The binding site on Protein C10 from Lygus hesperus posed a problem of mixed chemistry. Its helices presented hydrophobic side chains such as L45, M48, F52, V56 and I76 among polar and charged ones such as Q49, E59, R72 and T79. A binder had to cover the greasy surface without burying polar groups that lacked partners.

Target sequence: MMSDPSIFTPETARAALNAILEALEQEDNAVKINEAKVGAGNDMLKVMQYVFPLIVQVEMDVIKKFGFTDTREGIIQFTQLIVSLEKEDDIVADLHSQVRGYYLPPVTISNDMGL

Starting binder, a 125-residue nanobody: QVQLVESGGGSVQAGGSLRLSCAASGQVSSLYVMGWFRQAPGKEREGVAALFIGDGKTYYADSVKGRFTVSLDNAKNTVYLQMNSLKPEDTALYYCAADDSRNNLIFSDSWMQYWGQGTQVTVSA

Predicted structure:
């Protein structure tokens, strides 16, 4: 169910984002994600098609512990709240940046990687 | 609700070109990503090209890089797929797809919320 914005605080946001980062590092999740990355290779659309959905599924599984549904709608609502809170809290912003880093490919299309 | 209508499919000899169009109507201001999938006989539907509306970034399947270009006409809410140097392997039913989810780089068959009816592209040797 949708979380009440008046009770979703920066502290709760930090806890949820940390839990997501911890879940992404768990062996079971890391193995599945790595296998999908190997299968996708350098094809960025295959990454978006087969890898990123696994990452968002981990996020959805975690956020249900924080009052969101583990659905497309739930993760959208969660993300909207996080984006709002990161404007007010530098730690939320940093943690969210780390989560979004899982969506940044180690695979690039050209020598303009600018990394 | 968003409706997607593809056009521009047809038959062409190898080496030829086609341009597919996908006109979006309805609540189009909410769209975050638009792009193209294709399904060849006996294969899964797979991504071809994606355009993320917010930052304008485009992504292509390795098999079409350098030959296909996806673009958007914001005034017409229409996404295009310019297909050059076509090969028999490009023969497929091409689908336009779109989604309104924010802050995600997902472009998959199971995630995309809106789909067109498909337009056939046939490339003969």

Residues are numbered sequentially along each chain, without an antibody numbering scheme. All structures and binding effects here came from a model's predictions, and none was measured. Each candidate was made from, and compared with, the baseline, meaning the best design up to that point. Mutations always refer to the binder.

## Candidate 1: S101H and I106R

In the binder's CDR3 loop, S101 rested against target I76, and I106 against target F52 and V56. With both mutated, the design ranked worse. H101 still met I76. R106 kept V56, formed a salt bridge with target E59 and hydrogen-bonded to target Y103, but left F52. The polar gains may not have repaid the lost hydrophobic contact, although the larger histidine could also have been responsible.

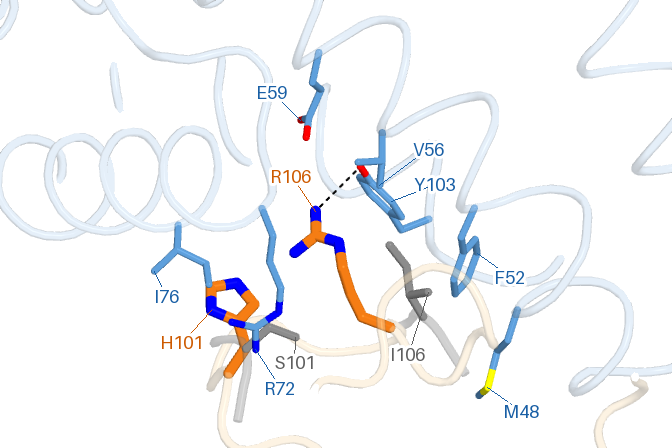
Close-up of I106R and S101H near target F52, V56, E59, I76 and Y103, with old side chains gray, new ones orange and target residues blue. In every panel, a dashed line is a polar contact in that particular model; the text goes by what most predictions agree on, which may be fewer bonds.

## Candidate 2: F107N

The ring of F107, in CDR3, lay against target L45 and M48. Asparagine in its place gave a far poorer predicted binder, which the model could not place reliably on the target. A small amide was probably ill suited to covering these two greasy side chains.

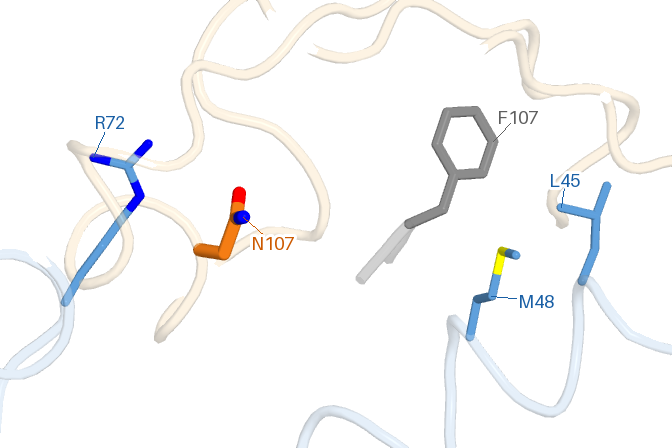
F107N laid onto the earlier design's pose, with target L45 and M48.

## Candidate 3: F107I

The same phenylalanine, beside target L45 and M48, became isoleucine. The ranking hardly moved. I107 touched both residues and made a backbone-to-backbone hydrogen bond with M48, while binder N103 lost contact with target T79. Together with the asparagine result, this suggested that position 107 needed hydrophobic character more than an aromatic ring.

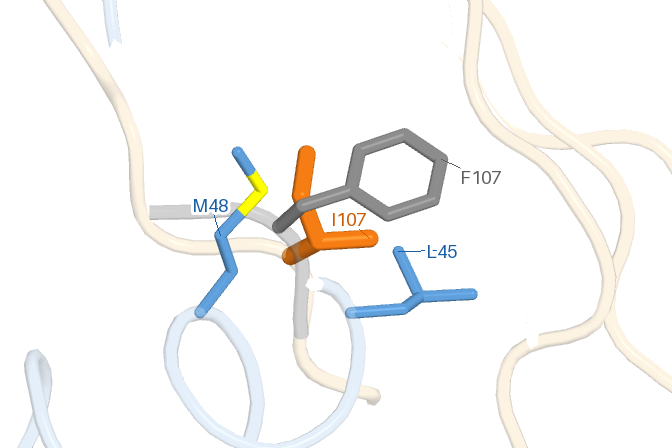
F107I beside target L45 and M48.

## Candidate 4: A50P and L105T

A50, in CDR2, only grazed target L45, while L105, in CDR3, leaned on target F52. The pair was expected neither to help nor to hurt. P50 made fuller contact with L45, and T105 retained F52. However, binder Y59 lost L45, and the backbone hydrogen bonds from binder R45 to target Q49 and from binder D62 to target D43 disappeared. Gains and losses may have cancelled.

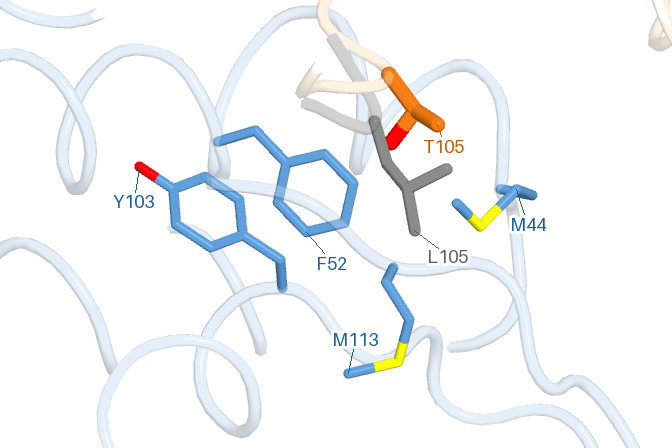
L105T with target M44, F52 and Y103.

## Candidate 5: W111E

W111, in CDR3, spanned target V56, I75 and R72. Glutamate there was expected to hurt greatly, and no dependable bound structure emerged. Although a carboxylate could in principle pair with R72, it could not reproduce the broad nonpolar face of the indole, which was probably the more important feature.

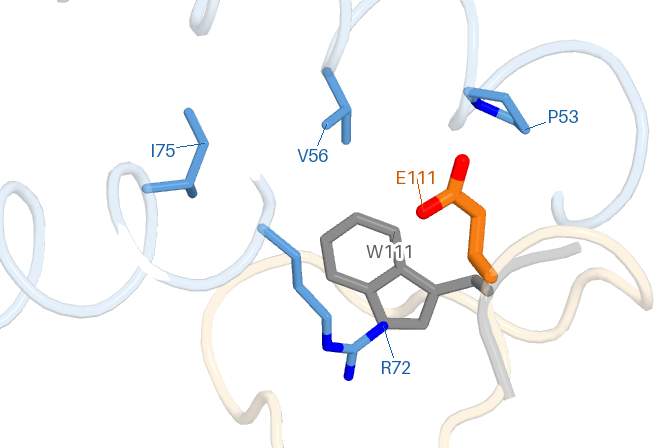
W111E among target P53, V56, R72 and I75.

## Candidate 6: Y59Q and D100S

Y59, in CDR2, covered target M44, L45 and M48, and D100, in CDR3, formed a salt bridge with target R72. The double mutant ranked about level with the baseline. Q59 kept M44 and L45 but not M48, and S100 scarcely reached R72. That salt bridge appeared dispensable in this combination, perhaps because binder D99 also paired with the arginine.

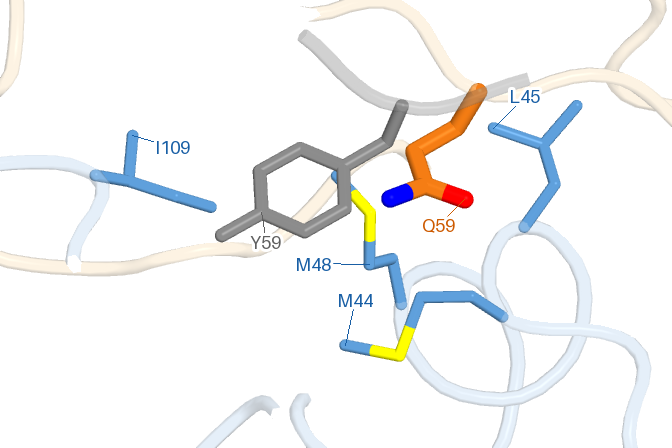
Y59Q next to target M44, L45 and M48.

## Candidate 7: L105T

Here the mutation of L105, which touched target F52, was tested alone. Predicted binding was essentially unchanged. T105 contacted both M48 and F52 of the target, so a smaller, partly polar side chain seemed sufficient at this position.

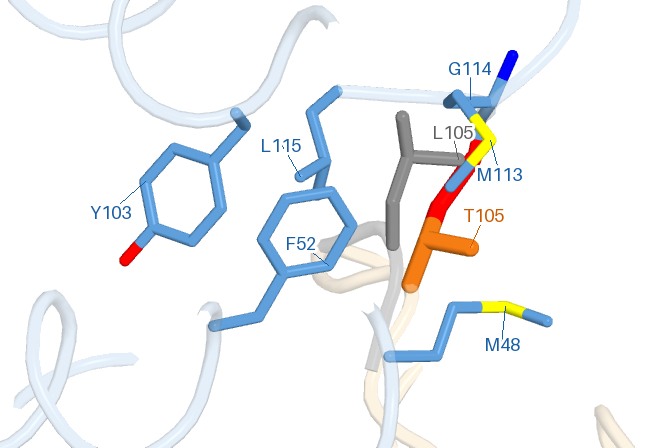
L105T near target M48, F52 and Y103.

## Candidate 8: D100W and S108L

Two small CDR3 residues became larger and hydrophobic: D100, the partner of target R72, and S108, which sat against target Q49. This candidate ranked far worse, and its placement was too uncertain to read contacts from. Since the D100 salt bridge had been given up earlier without evident cost, crowding at either position was a likelier cause than lost charge.

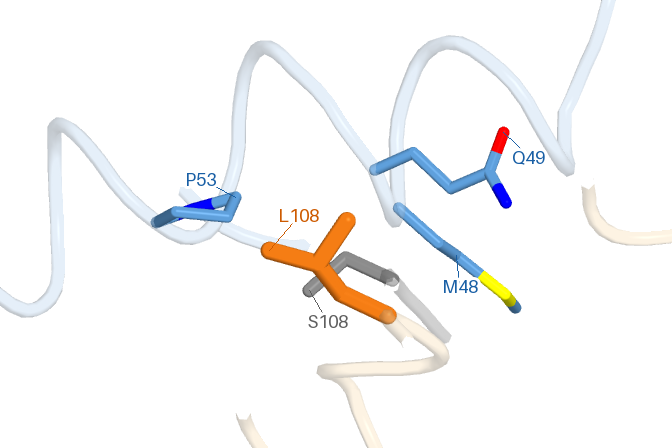
S108L with target M48, Q49 and P53.

## Candidate 9: N104Y

N104, in CDR3, made only glancing contact with target Y103. Tyrosine produced a better predicted binder, and this became the baseline. Y104 lay against target V56, I75 and Y103, and hydrogen-bonded to T79 and to the backbone of I75. Tyrosine plausibly suited this underused spot because its ring could cover nonpolar surface while its hydroxyl found polar partners.

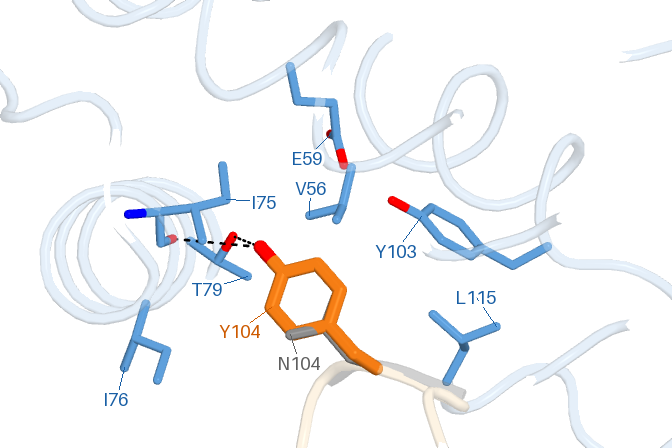
N104Y among target V56, I75, T79 and Y103.

## Candidate 10: Q113A

In the new baseline, Q113 of CDR3 touched target R72 and hydrogen-bonded to it. Trimming it to alanine left the ranking about where it was. A113 was almost out of reach of R72. Elsewhere, binder F107 gained contact with target M48, while binder L105 lost M48 and binder D62 lost target D43. The glutamine's hydrogen bond was probably worth little, as is common where water competes.

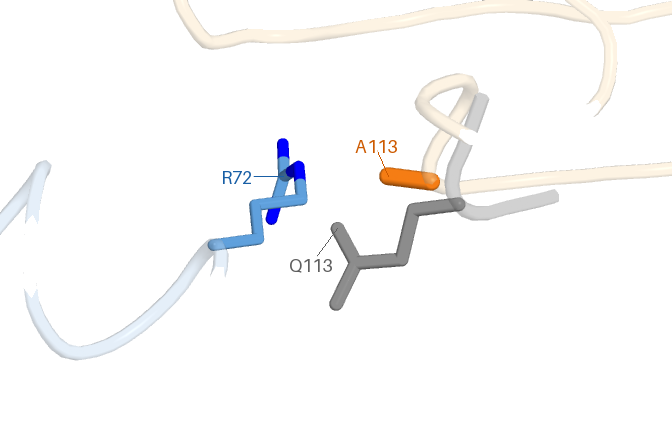
Q113A beside target R72.

## Candidate 11: N103F

Binder N103, in CDR3, rested on target T79. Phenylalanine was expected to help, and it joined Y104 in the baseline. F103 kept T79 and extended to target I76 and Q80. The ring likely covered more of this helix than asparagine could, including the nonpolar carbons of the threonine and glutamine side chains.

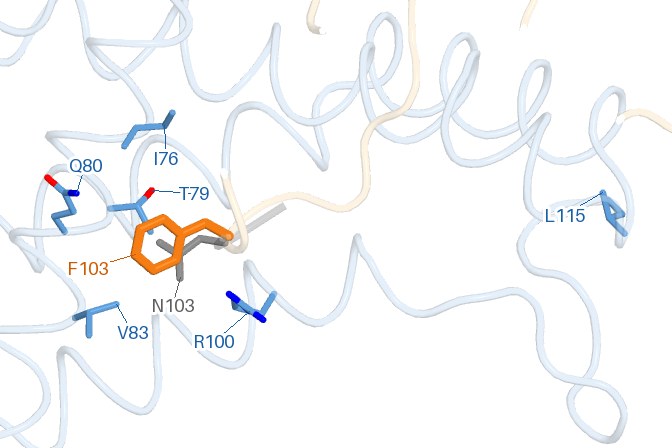
N103F against target I76, T79 and Q80.

## Candidate 12: Y104R and S108A

Binder Y104 contacted target V56, I75 and Y103 and hydrogen-bonded to T79, while S108 adjoined target Q49. Mutating both gave a much poorer predicted binder with no trustworthy docked arrangement. Exchanging a well-fitted ring for a flexible, charged chain was a plausible cause, but the loss of the serine hydroxyl could not be excluded.

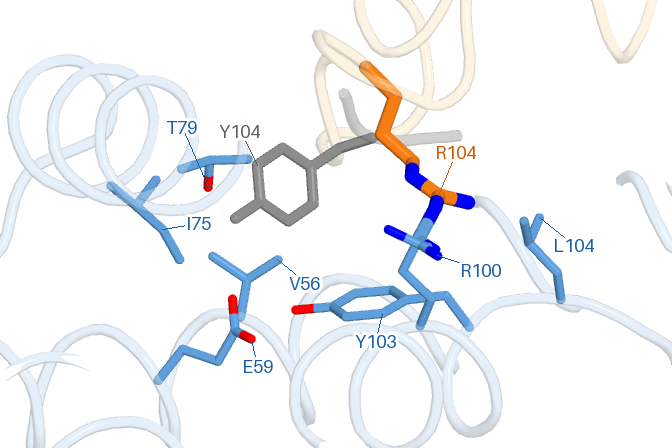
Y104R with target V56, E59, I75, T79 and Y103.

## Candidate 13: S101W

S101, still beside target I76, was enlarged to tryptophan. The design ranked worse. W101 reached target I76, T79 and Q80, while binder W111 lost a contact it had acquired with target M60. Binder F103 already covered that same stretch of helix, so a second large ring may have crowded the loop. A wider footprint did not guarantee better predicted binding.

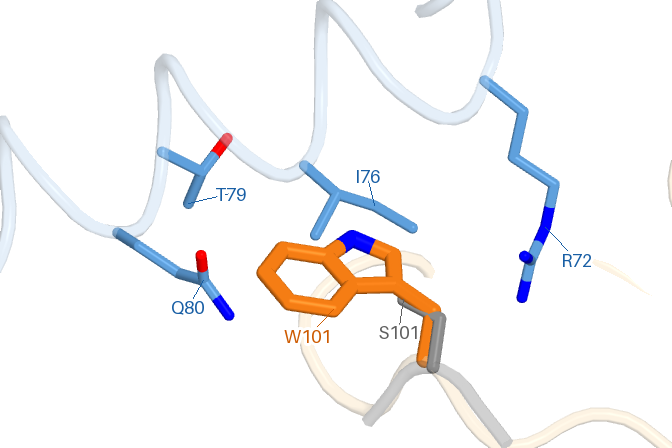
S101W near target R72, I76, T79 and Q80.

## Candidate 14: F103L and F107Q

Binder F103 covered target I76, T79 and Q80, while F107 touched target L45 and shared a backbone hydrogen bond with M48. Replacing both rings was expected to hurt severely, and the model no longer settled on a credible complex. Glutamine at 107 echoed the earlier asparagine in bringing an amide to a hydrophobic patch, though the share due to L103 remained unknown.

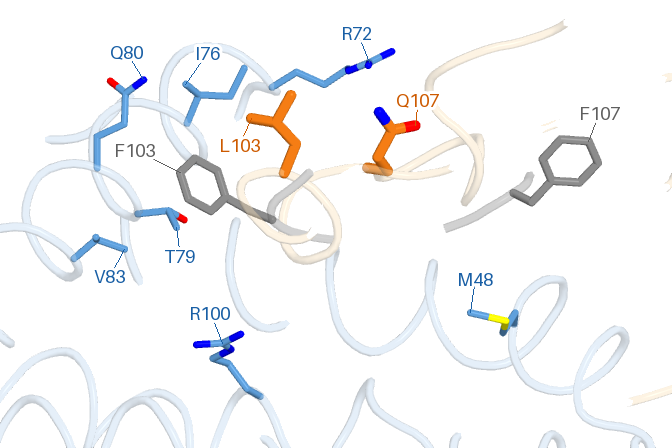
F103L and F107Q with target M48, I76, T79 and Q80.

## Candidate 15: A50W

A50, the small CDR2 residue just brushing target L45, was changed to tryptophan. The candidate ranked far below the baseline, and its binding geometry was uncertain. Proline had been accommodated here, so the likely difficulty was size, with too little room for an indole.

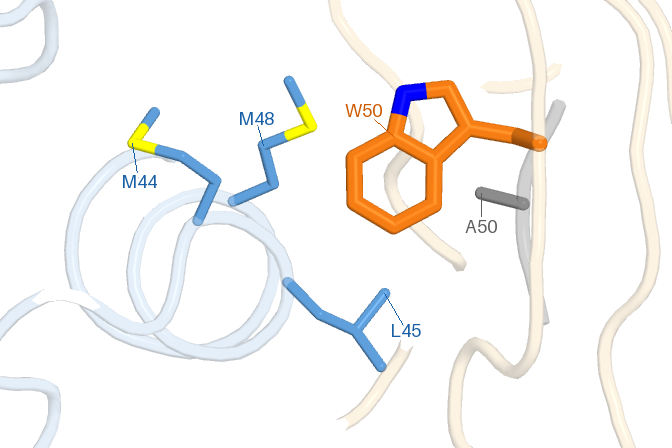
A50W near target M44, L45 and M48.

## Candidate 16: A50E and Y59E

Glutamate replaced both A50, at the edge of target L45, and Y59, which lay over target M44, L45 and M48. The result was a far poorer predicted binder that could not be positioned with confidence. Neutral glutamine had been tolerated at binder position 59, so charge beside this greasy patch was a reasonable suspect, as was crowding at 50. The two effects were not separated.

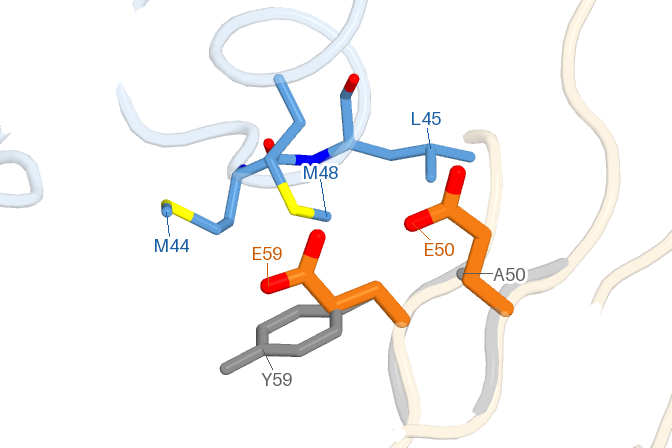
Y59E and A50E laid onto the earlier design's pose, with target M44, L45 and M48.

## Candidate 17: W111I

By now, binder W111 contacted target V56, M60, R72 and I75. Isoleucine ranked much worse. I111 left all of these and touched only target P53. Binder Y104 gained a hydrogen bond to target E59, and S108 one to the backbone of target Q49, but F107 lost its backbone bond with target M48. With glutamate also unfavorable, position 111 seemed to need the size and flat shape of tryptophan as well as its hydrophobicity.

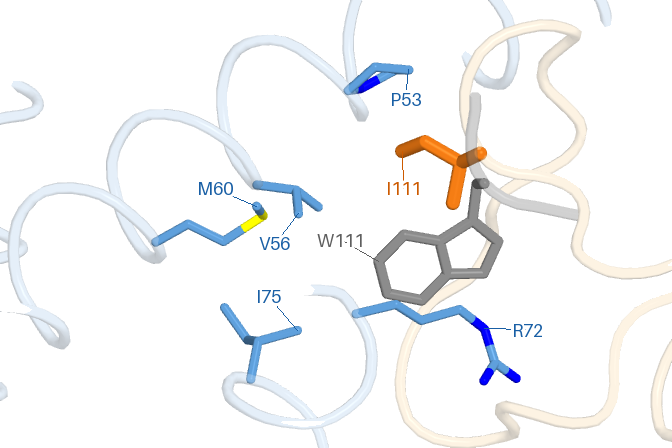
W111I among target P53, V56, M60, R72 and I75.

## Candidate 18: S101N and L105Q

S101 touched target I76, and L105 lay against target M48 and F52. Changing both to amides gave a better predicted binder, which became the baseline. N101 and Q105 met the same target residues as their predecessors, so the contacts did not explain the gain. Neither mutation was tested alone, and neither could be given the credit.

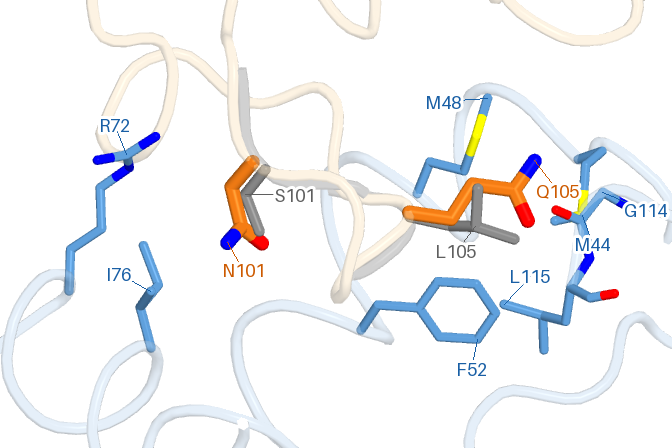
L105Q and S101N near target M48, F52 and I76.

## The resulting design

Candidate 18 was the best overall. It carried S101N, N103F, N104Y and L105Q, all in CDR3, and ranked far better than the starting nanobody, with a confidently predicted interface.

Final sequence: QVQLVESGGGSVQAGGSLRLSCAASGQVSSLYVMGWFRQAPGKEREGVAALFIGDGKTYYADSVKGRFTVSLDNAKNTVYLQMNSLKPEDTALYYCAADDNRFYQIFSDSWMQYWGQGTQVTVSA

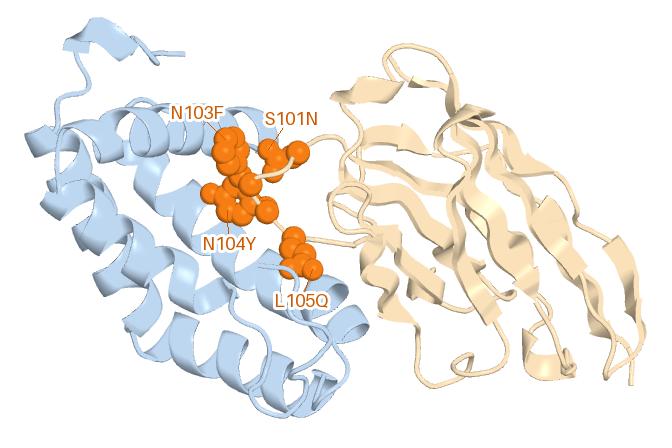
The whole final complex, with the target pale blue, the binder pale orange and the side chains that differ from the start as orange spheres.

## What the predictions favored

The predictions favored hydrophobic coverage by CDR3, with each side chain matched to its spot. Binder position 111 called for tryptophan over target V56, M60 and R72, and position 107 for phenylalanine or isoleucine against target L45 and M48. Tyrosine at 104 combined contact with target V56, I75 and Y103 with a hydrogen bond to T79, and phenylalanine at 103 covered target I76, T79 and Q80. Isoleucine remained at 106, beside target F52 and V56, although its only alternative was tested in a pair.

Other binder positions were more forgiving. Position 105 accepted threonine or glutamine, and the polar contacts from D100 and Q113 to target R72 each appeared expendable. Small side chains were preferred at 50 and 101. Serine was the cautious choice at 108, where both replacements came in unfavorable pairs.

The changes to avoid were amides at 107, smaller residues at 111, tryptophan at 50 or 101 and, on the less certain evidence of paired mutations, charges facing the target's hydrophobic patches.